# Fitting a helical minibinder to the ribosomal silencing factor RsfS

The chemical problem at this site was a mixed surface. Aromatic and aliphatic side chains from strands, helices and loops lay beside acidic and basic ones, so a binder had to cover greasy patches without stranding charges away from water. The target was the ribosomal silencing factor RsfS from Candidatus Cloacimonadota, and the binder was a 74-residue, three-helix miniprotein.

Target sequence: MLAEYISLEVIIGWLKEKKAENIRIYDVQEKCDYTDIVVVCEGSADVHNKAIANYIVEMAKKNNLRILSKEGIDYGHWVLLDIGDLIVHIFLPETRDYYNIDELLAKIAKRPVQENER

Starting binder: QNHRRILMVVLKVLKSFVQKEKKAAEGKDPEAVATNERLLRQIDEFMDAVARALQTGEGVAEADRMFREALRAI

Here is the predicted structure of the unmutated complex.
Amino acid sequence: MLAEYISLEVIIGWLKEKKAENIRIYDVQEKCDYTDIVVVCEGSADVHNKAIANYIVEMAKKNNLRILSKEGIDYGHWVLLDIGDLIVHIFLPETRDYYNIDELLAKIAKRPVQENER
Amino acid sequence: QNHRRILMVVLKVLKSFVQKEKKAAEGKDPEAVATNERLLRQIDEFMDAVARALQTGEGVAEADRMFREALRAI
């Protein structure tokens, strides 16, 4: 698999397979040195978020994609998976609205202009 | 406690952004440099409050409030 674009596409595919919803992708490359891509999505319940997170962890192991850290899986209200160049946040909808990191990330991210921008 | 660990990661992303904005303004826009320096001090204060809450369990509500205020300030 090719490097950055393939890992993002793969992660998004796994999220969709486990029915994660409202998936937003924030490209913070060149705006931030901490990571390149932040993905934010939600599941319908804490058990659903735990299932999504555990699936990503399992599939990452099978595909030699190292997970550097993981937080919040057991509680399932706000889960973080740090994959290095990509960070995934999995929320309950009400928790997502409460913290509203989407607003912060949208202000940092490169402004999406066209769907074919590479 | 795990929400606060995640909040720390979000604050690190924000701090990295403001640091790069300040660097880009150096030598060109002294007012922007000063603004971003003030933001960095505020972010460091928020990170210190979060770190204390992680360590002691005290000040949890204050740390959460400061984080939400930081989101509005940018």

All structures and changes in binding here were predicted, not measured. Each round made swaps in the binder and was compared with the baseline, the best design up to that point.

## 1. F46T

The first round examined F46T in helix 2, where the phenylalanine had no lasting contact with the target. Predicted binding was greatly enhanced, and this became the baseline.

T46 also stayed off the target, but helix 3 gained contacts: binder F67 with target W78, binder R68 with target Y99, and binder L71 with target I101. Removing the bulky ring may have let the helices settle into a better fit.

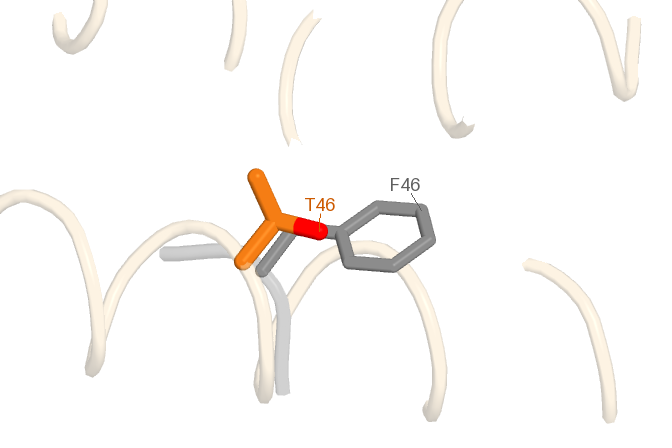
F46T, with the old side chain gray and the new one orange; target residues, blue in close-ups, are too distant to appear here. Throughout, dashed lines are the polar contacts of just the one model drawn; some don't hold up in repeat predictions, and the text doesn't count them.

## 2. Q1H+I6V+V9W

Binder Q1 grazed target Y75, I6 rested on target E71, W78, V79 and L80, and V9 met target Y34 and L80. With Q1H+I6V+V9W, binding was expected to be far poorer.

H1 still only grazed the target. V6 lost target E71 and V79, while W9 traded target Y34 for I87 and H89. Shrinking one side chain and enlarging its neighbor probably spoiled the fit against the strands, though neither swap was tested alone.

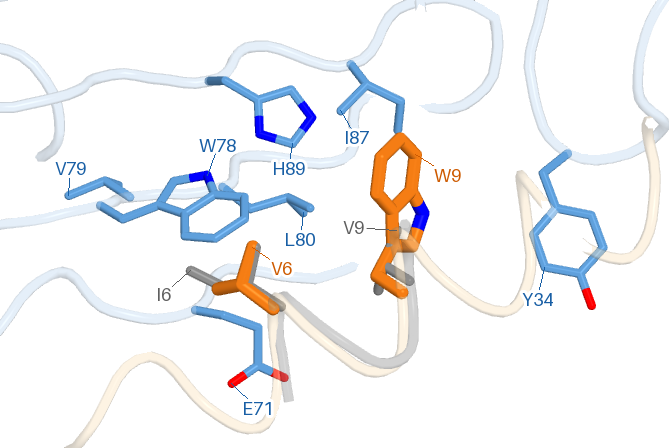
I6V and V9W with target Y34, E71, W78, V79, L80, I87 and H89.

## 3. S16D+E21R+R68S

Binder S16 touched target C32 and hydrogen-bonded to the backbone of target D33. E21 brushed target K31, and R68 lay against target Y98 and Y99. Against the baseline, S16D+E21R+R68S was predicted to give a much poorer binder.

D16 kept the backbone bond but put a negative charge beside target D33. R21 held no contact, and S68 scarcely reached target Y98. Charge repulsion and lost aromatic coverage were both plausible causes.

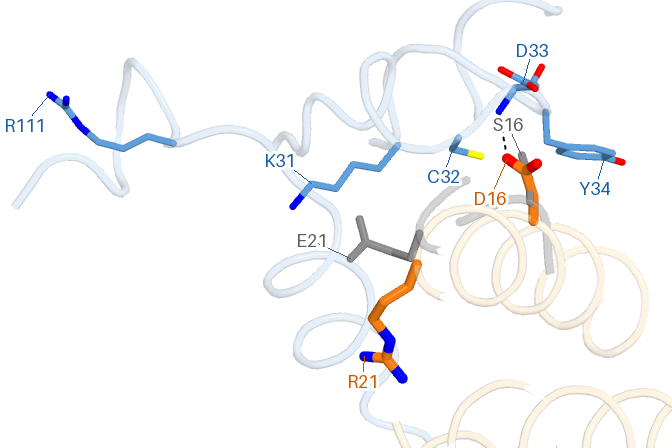
S16D and E21R with target K31, C32, D33, Y34 and R111.

## 4. E21W+D64Y+R68W

Binder D64 hydrogen-bonded to target Y98 and Y99, the rings that binder R68 leaned on, while E21 skimmed target K31. Introducing E21W+D64Y+R68W gave much looser predicted binding.

W21 reached target R111 and W68 covered both tyrosines, but Y64 made neither hydrogen bond. Binder V13, F67 and L71 also lost target C32, W78 and I101, respectively. The large rings may have displaced packing that already fitted.

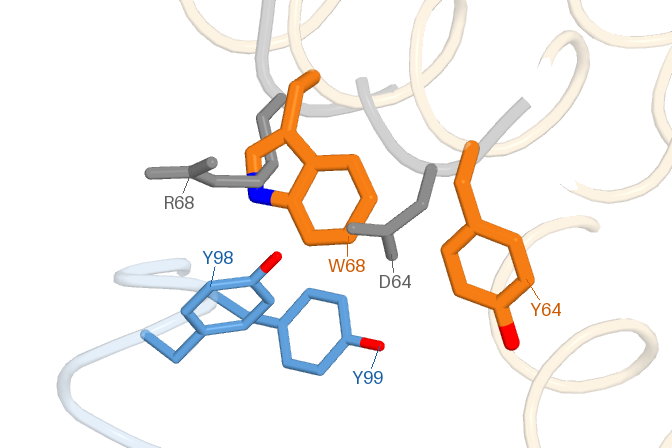
R68W and D64Y with target Y98 and Y99.

## 5. F17Y

This round examined F17Y, at a binder ring lying against target K31 and I108. Predicted binding was essentially unaffected, so the baseline stood.

Y17 kept both partners, and binder Q1 gained a hydrogen bond to target Y75. The added hydroxyl seemed to be tolerated without contributing much.

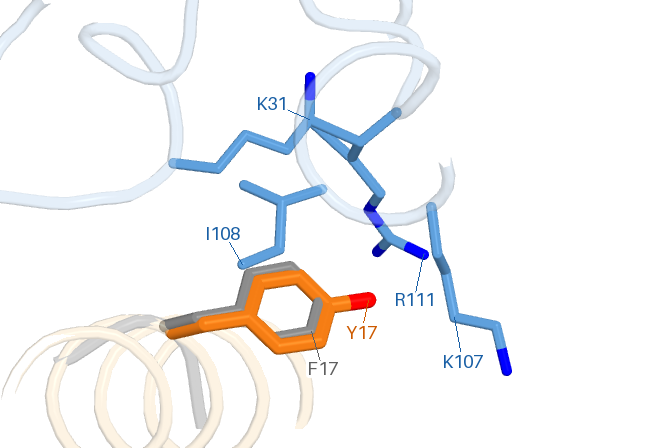
F17Y with target K31, K107, I108 and R111.

## 6. Q1S+V9T+F17W

Binder Q1 lightly touched target Y75, V9 sat on target Y34 and L80, and F17 on target K31 and I108. With Q1S+V9T+F17W, binding was expected to be comparable, and the swaps were not kept.

T9 and W17 retained their partners, while S1 made no stable contact and binder V13 lost target C32. Threonine's valine-like shape and tryptophan's flat face probably made them adequate stand-ins.

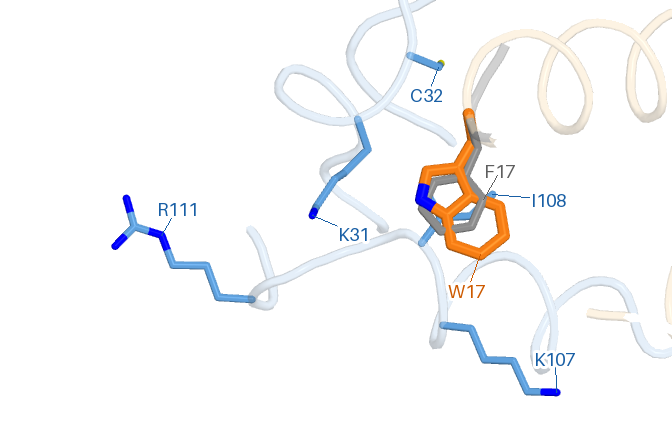
F17W with target K31, C32, K107, I108 and R111.

## 7. D64R+L71F

In helix 3, binder D64 bonded to target Y98 and Y99, and L71 nestled against target I101 and L104. Relative to the baseline, D64R+L71F was predicted to leave a far poorer binder.

R64 bonded only to target Y99, and F71 kept only target L104. Binder H3, F67 and R68 lost contacts too. Charge reversal, extra bulk or both may have unseated the helix.

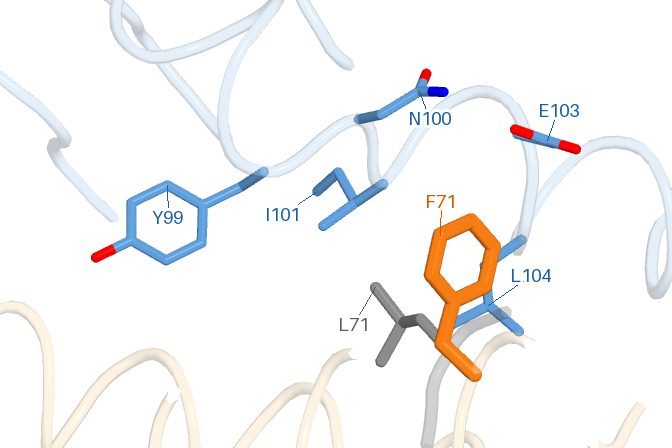
L71F with target Y99, N100, I101, E103 and L104.

## 8. L7Q+L14A

In helix 1, binder L7 contacted target W78 and Y99, and L14 met target L104. Introducing L7Q+L14A gave tighter predicted binding, and both swaps entered the baseline.

Q7 kept target W78, and A14 still reached target L104. Binder N2 gained target G72 and F67 gained target I101, while D64 exchanged its hydrogen bond to target Y98 for simple packing. Replacing the leucines may have relieved crowding, although the credit could not be divided.

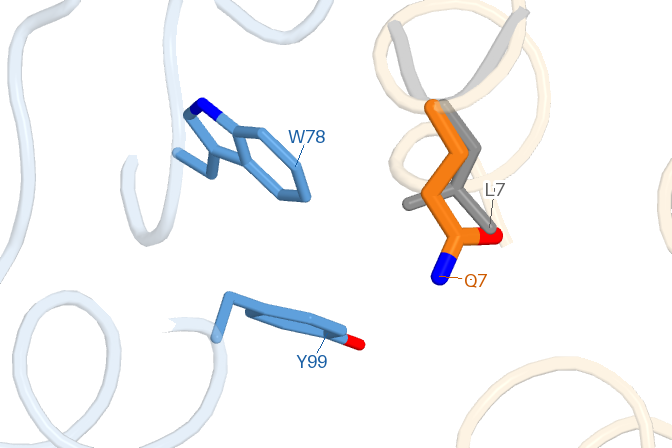
L7Q with target W78 and Y99.

## 9. F17M+E21D

Next came F17M+E21D. Binder F17 lay on target K31 and I108, and E21 now formed a salt bridge with that lysine. Predicted binding was diminished.

Both new residues kept those contacts. Binder S16 gained a bond to the backbone of target K31, but binder K20 stopped packing against target C32 and D33. Losing the ring or shortening the acid may have shifted this end of helix 1.

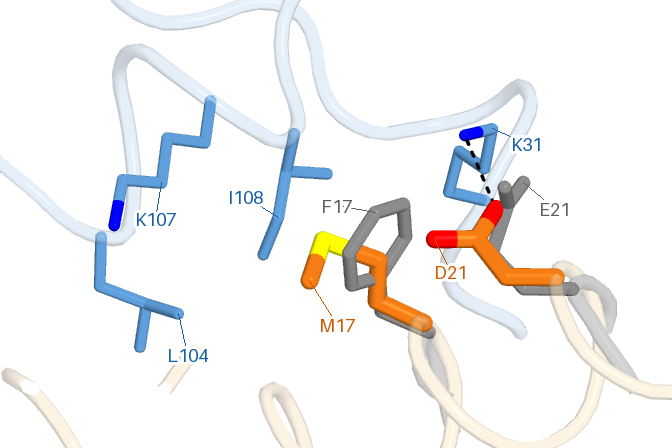
F17M and E21D with target K31, L104, K107 and I108.

## 10. H3F+F17W

Binder H3, in the opening loop, touched target W78 and hydrogen-bonded to target Y99, while F17 met target K31 and I108. With H3F+F17W, binding was expected to be similar, and the baseline stayed.

F3 spread across target Y75, H77, W78, T95 and Y99, and W17 kept the old partners. The wider coverage may have been offset by losses, including the histidine's hydrogen bond and binder E21's salt bridge.

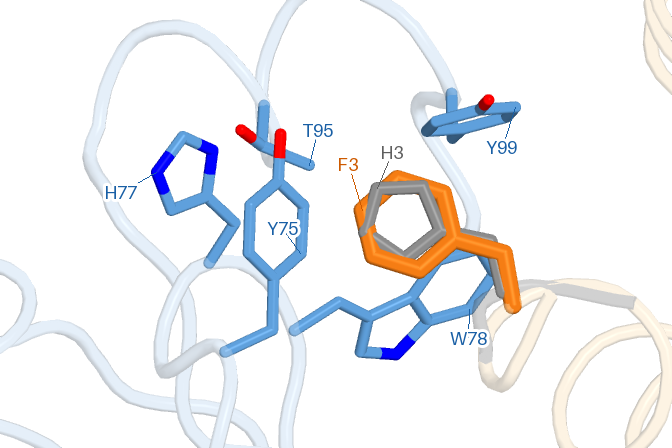
H3F with target Y75, H77, W78, T95 and Y99.

## 11. H3L+I6K+F67M

Binder H3, I6 and F67 all touched target W78. H3 also bonded to target Y99, I6 covered target E71, V79 and L80, and F67 met target Y99 and I101. Against the baseline, H3L+I6K+F67M was predicted to make a much weaker binder.

L3 hardly reached the tryptophan. K6 bonded to its backbone but lost target V79, and both M67 and binder L71 lost target I101. A charge in a largely greasy spot and thinner aromatic packing were likely contributors.

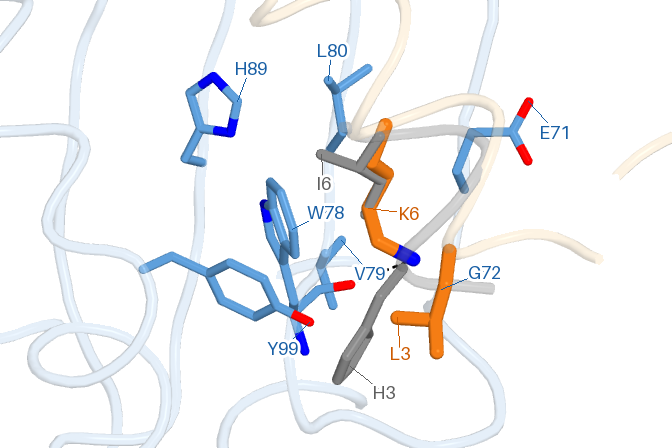
I6K and H3L with target E71, W78, V79, L80 and Y99.

## 12. H3F+R4A+V13I

Binder H3 engaged target W78 and Y99, R4 grazed target Y99, and V13 sat against target C32 and Y34. Introducing H3F+R4A+V13I gave tighter predicted binding, and all three were carried forward.

F3 covered target Y75, H77, W78 and Y99, A4 stayed clear of the target, and I13 kept valine's partners. Binder D64 and R68 gained hydrogen bonds to target Y98. Better seating around the aromatic patch was plausible, but no swap was isolated.

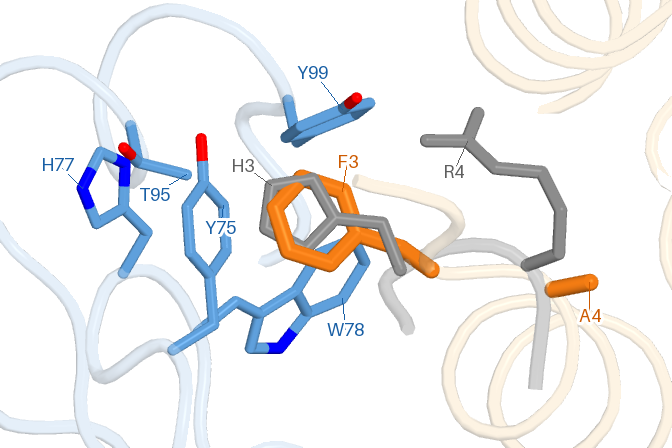
H3F and R4A with target Y75, H77, W78, T95 and Y99.

## 13. F3H+R5G

Here F3H+R5G was examined. Binder F3 lay across target Y75, H77, W78 and Y99, and R5 leaned on target E71. Predicted binding was largely unaffected, and the baseline was retained.

H3 kept only target W78 and Y99, and G5 made marginal contact with target E71. This suggested that phenylalanine's wider reach was not essential to the previous gain.

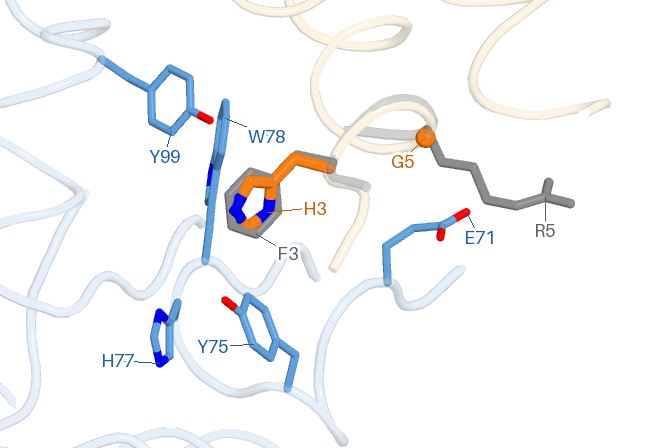
F3H and R5G with target E71, Y75, H77, W78 and Y99.

## 14. E21V+D64Q+L71M

Binder E21 paired with target K31, D64 bonded to target Y98 and Y99, and L71 touched target I101 and L104. With E21V+D64Q+L71M, binding was expected to be poorer.

The salt bridge vanished, neither Q64 nor binder R68 hydrogen-bonded to target Y98, and M71 lost target I101. As in round 7, helix 3 probably fitted less well, but positions 64 and 71 had again changed together.

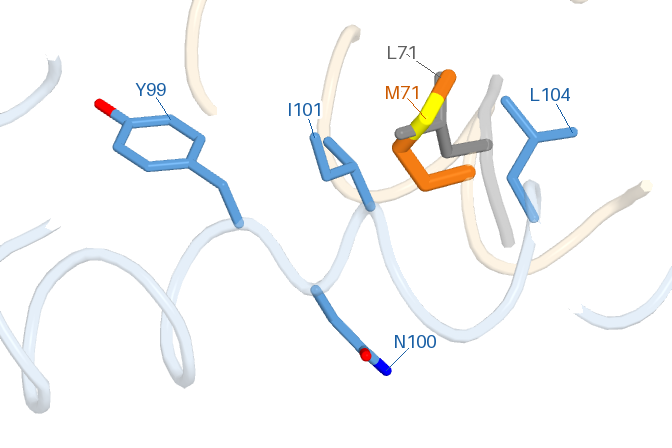
L71M with target Y99, N100, I101 and L104.

## 15. V9T+I13V+L54I

Binder V9 met target Y34 and L80, I13 met target C32 and Y34, and L54 in helix 2 was off the interface. Against the baseline, V9T+I13V+L54I was predicted to leave binding about unchanged, and it was not adopted.

T9 kept only target L80, V13 kept both partners, and I54 remained uninvolved. Binder D64 lost its bond to target Y98. Small beta-branched side chains seemed sufficient at positions 9 and 13.

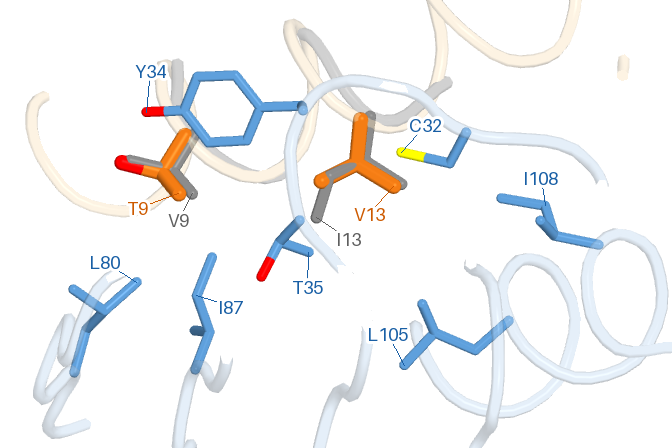
I13V and V9T with target C32, Y34, T35, L80, I87, L105 and I108.

## 16. R5Y+K12F+E21M

Binder R5 rested on target E71, K12 on target Y34, and E21 paired with target K31. Introducing R5Y+K12F+E21M left predicted binding steady, so the baseline stood.

Y5 and F12 kept the old contacts, Y5 added a hydrogen bond to target S69, and M21 let go of the target. Either these positions mattered little, or gains and losses cancelled.

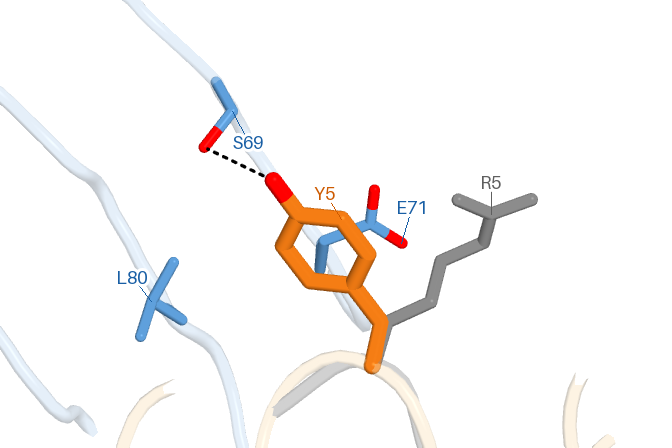
R5Y with target S69, E71 and L80.

## 17. F17L+R68E

This round examined F17L+R68E. Binder F17 touched target K31 and I108, while R68 lay on target Y98 and Y99 and hydrogen-bonded to the former. Predicted binding was greatly diminished.

L17 traded target K31 for K107. E68 kept arginine's contacts, but binder D64 lost its bond to target Y98, a loss tolerated in rounds 8 and 15. The contacts thus explained little, though the missing ring or repulsion between binder E68 and D64 may have contributed.

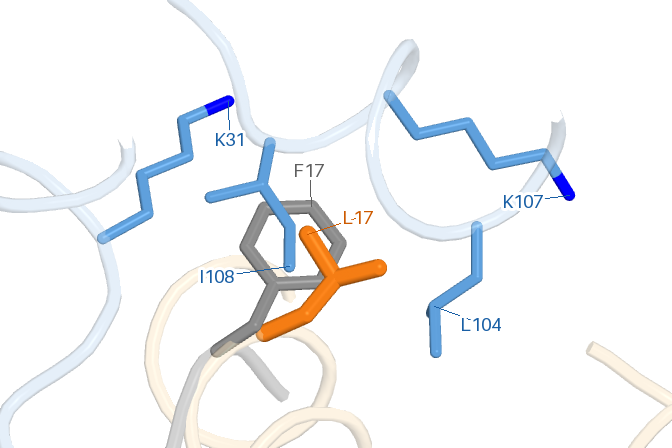
F17L with target K31, L104, K107 and I108.

## What this target wanted from a binder

The best design came from round 12 and carried H3F+R4A+L7Q+V13I+L14A+F46T. It was predicted to bind far better than the start, with a confidently modelled interface.

Final binder: QNFARIQMVVLKIAKSFVQKEKKAAEGKDPEAVATNERLLRQIDETMDAVARALQTGEGVAEADRMFREALRAI

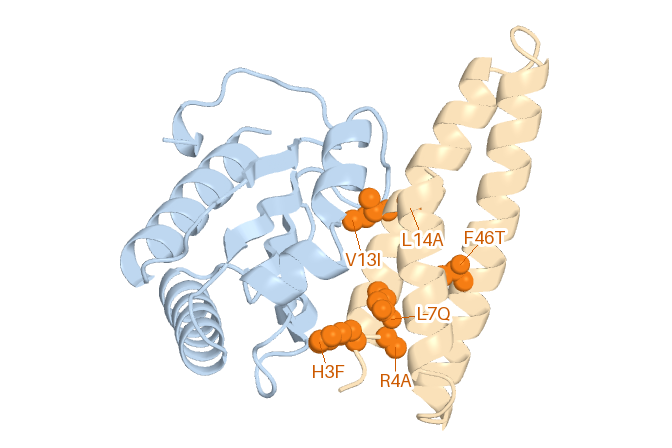
The final complex, with the target pale blue, the binder pale orange and side chains differing from the start as orange spheres.

Along binder helix 1, the predictions favored compact side chains: isoleucine at 6 against target W78, V79 and L80, valine or threonine at 9, and valine or isoleucine at 13 against target C32 and Y34. Position 17 accepted phenylalanine, tyrosine or tryptophan against target K31 and I108. Binder S16 and K20 supplied polar contacts to target D33, although K20 was never varied.

On helix 3, they favored keeping binder D64 and R68 against target Y98 and Y99, with hydrophobic F67 and L71 covering target W78, I101 and L104. That evidence came from combined swaps. The only isolated gain was F46T, away from the interface, while L7Q+L14A and H3F+R4A+V13I helped as sets. Binder position 3 took histidine or phenylalanine, and positions 5 and 12 appeared permissive.

The predictions disfavored combinations that put lysine or valine at binder position 6, tryptophan at 9, an acid at 16 or 68, a nonaromatic residue at 17, or larger side chains on helix 3. Overall, they appeared to favor a close fit of both contacting helices over added hydrophobic bulk.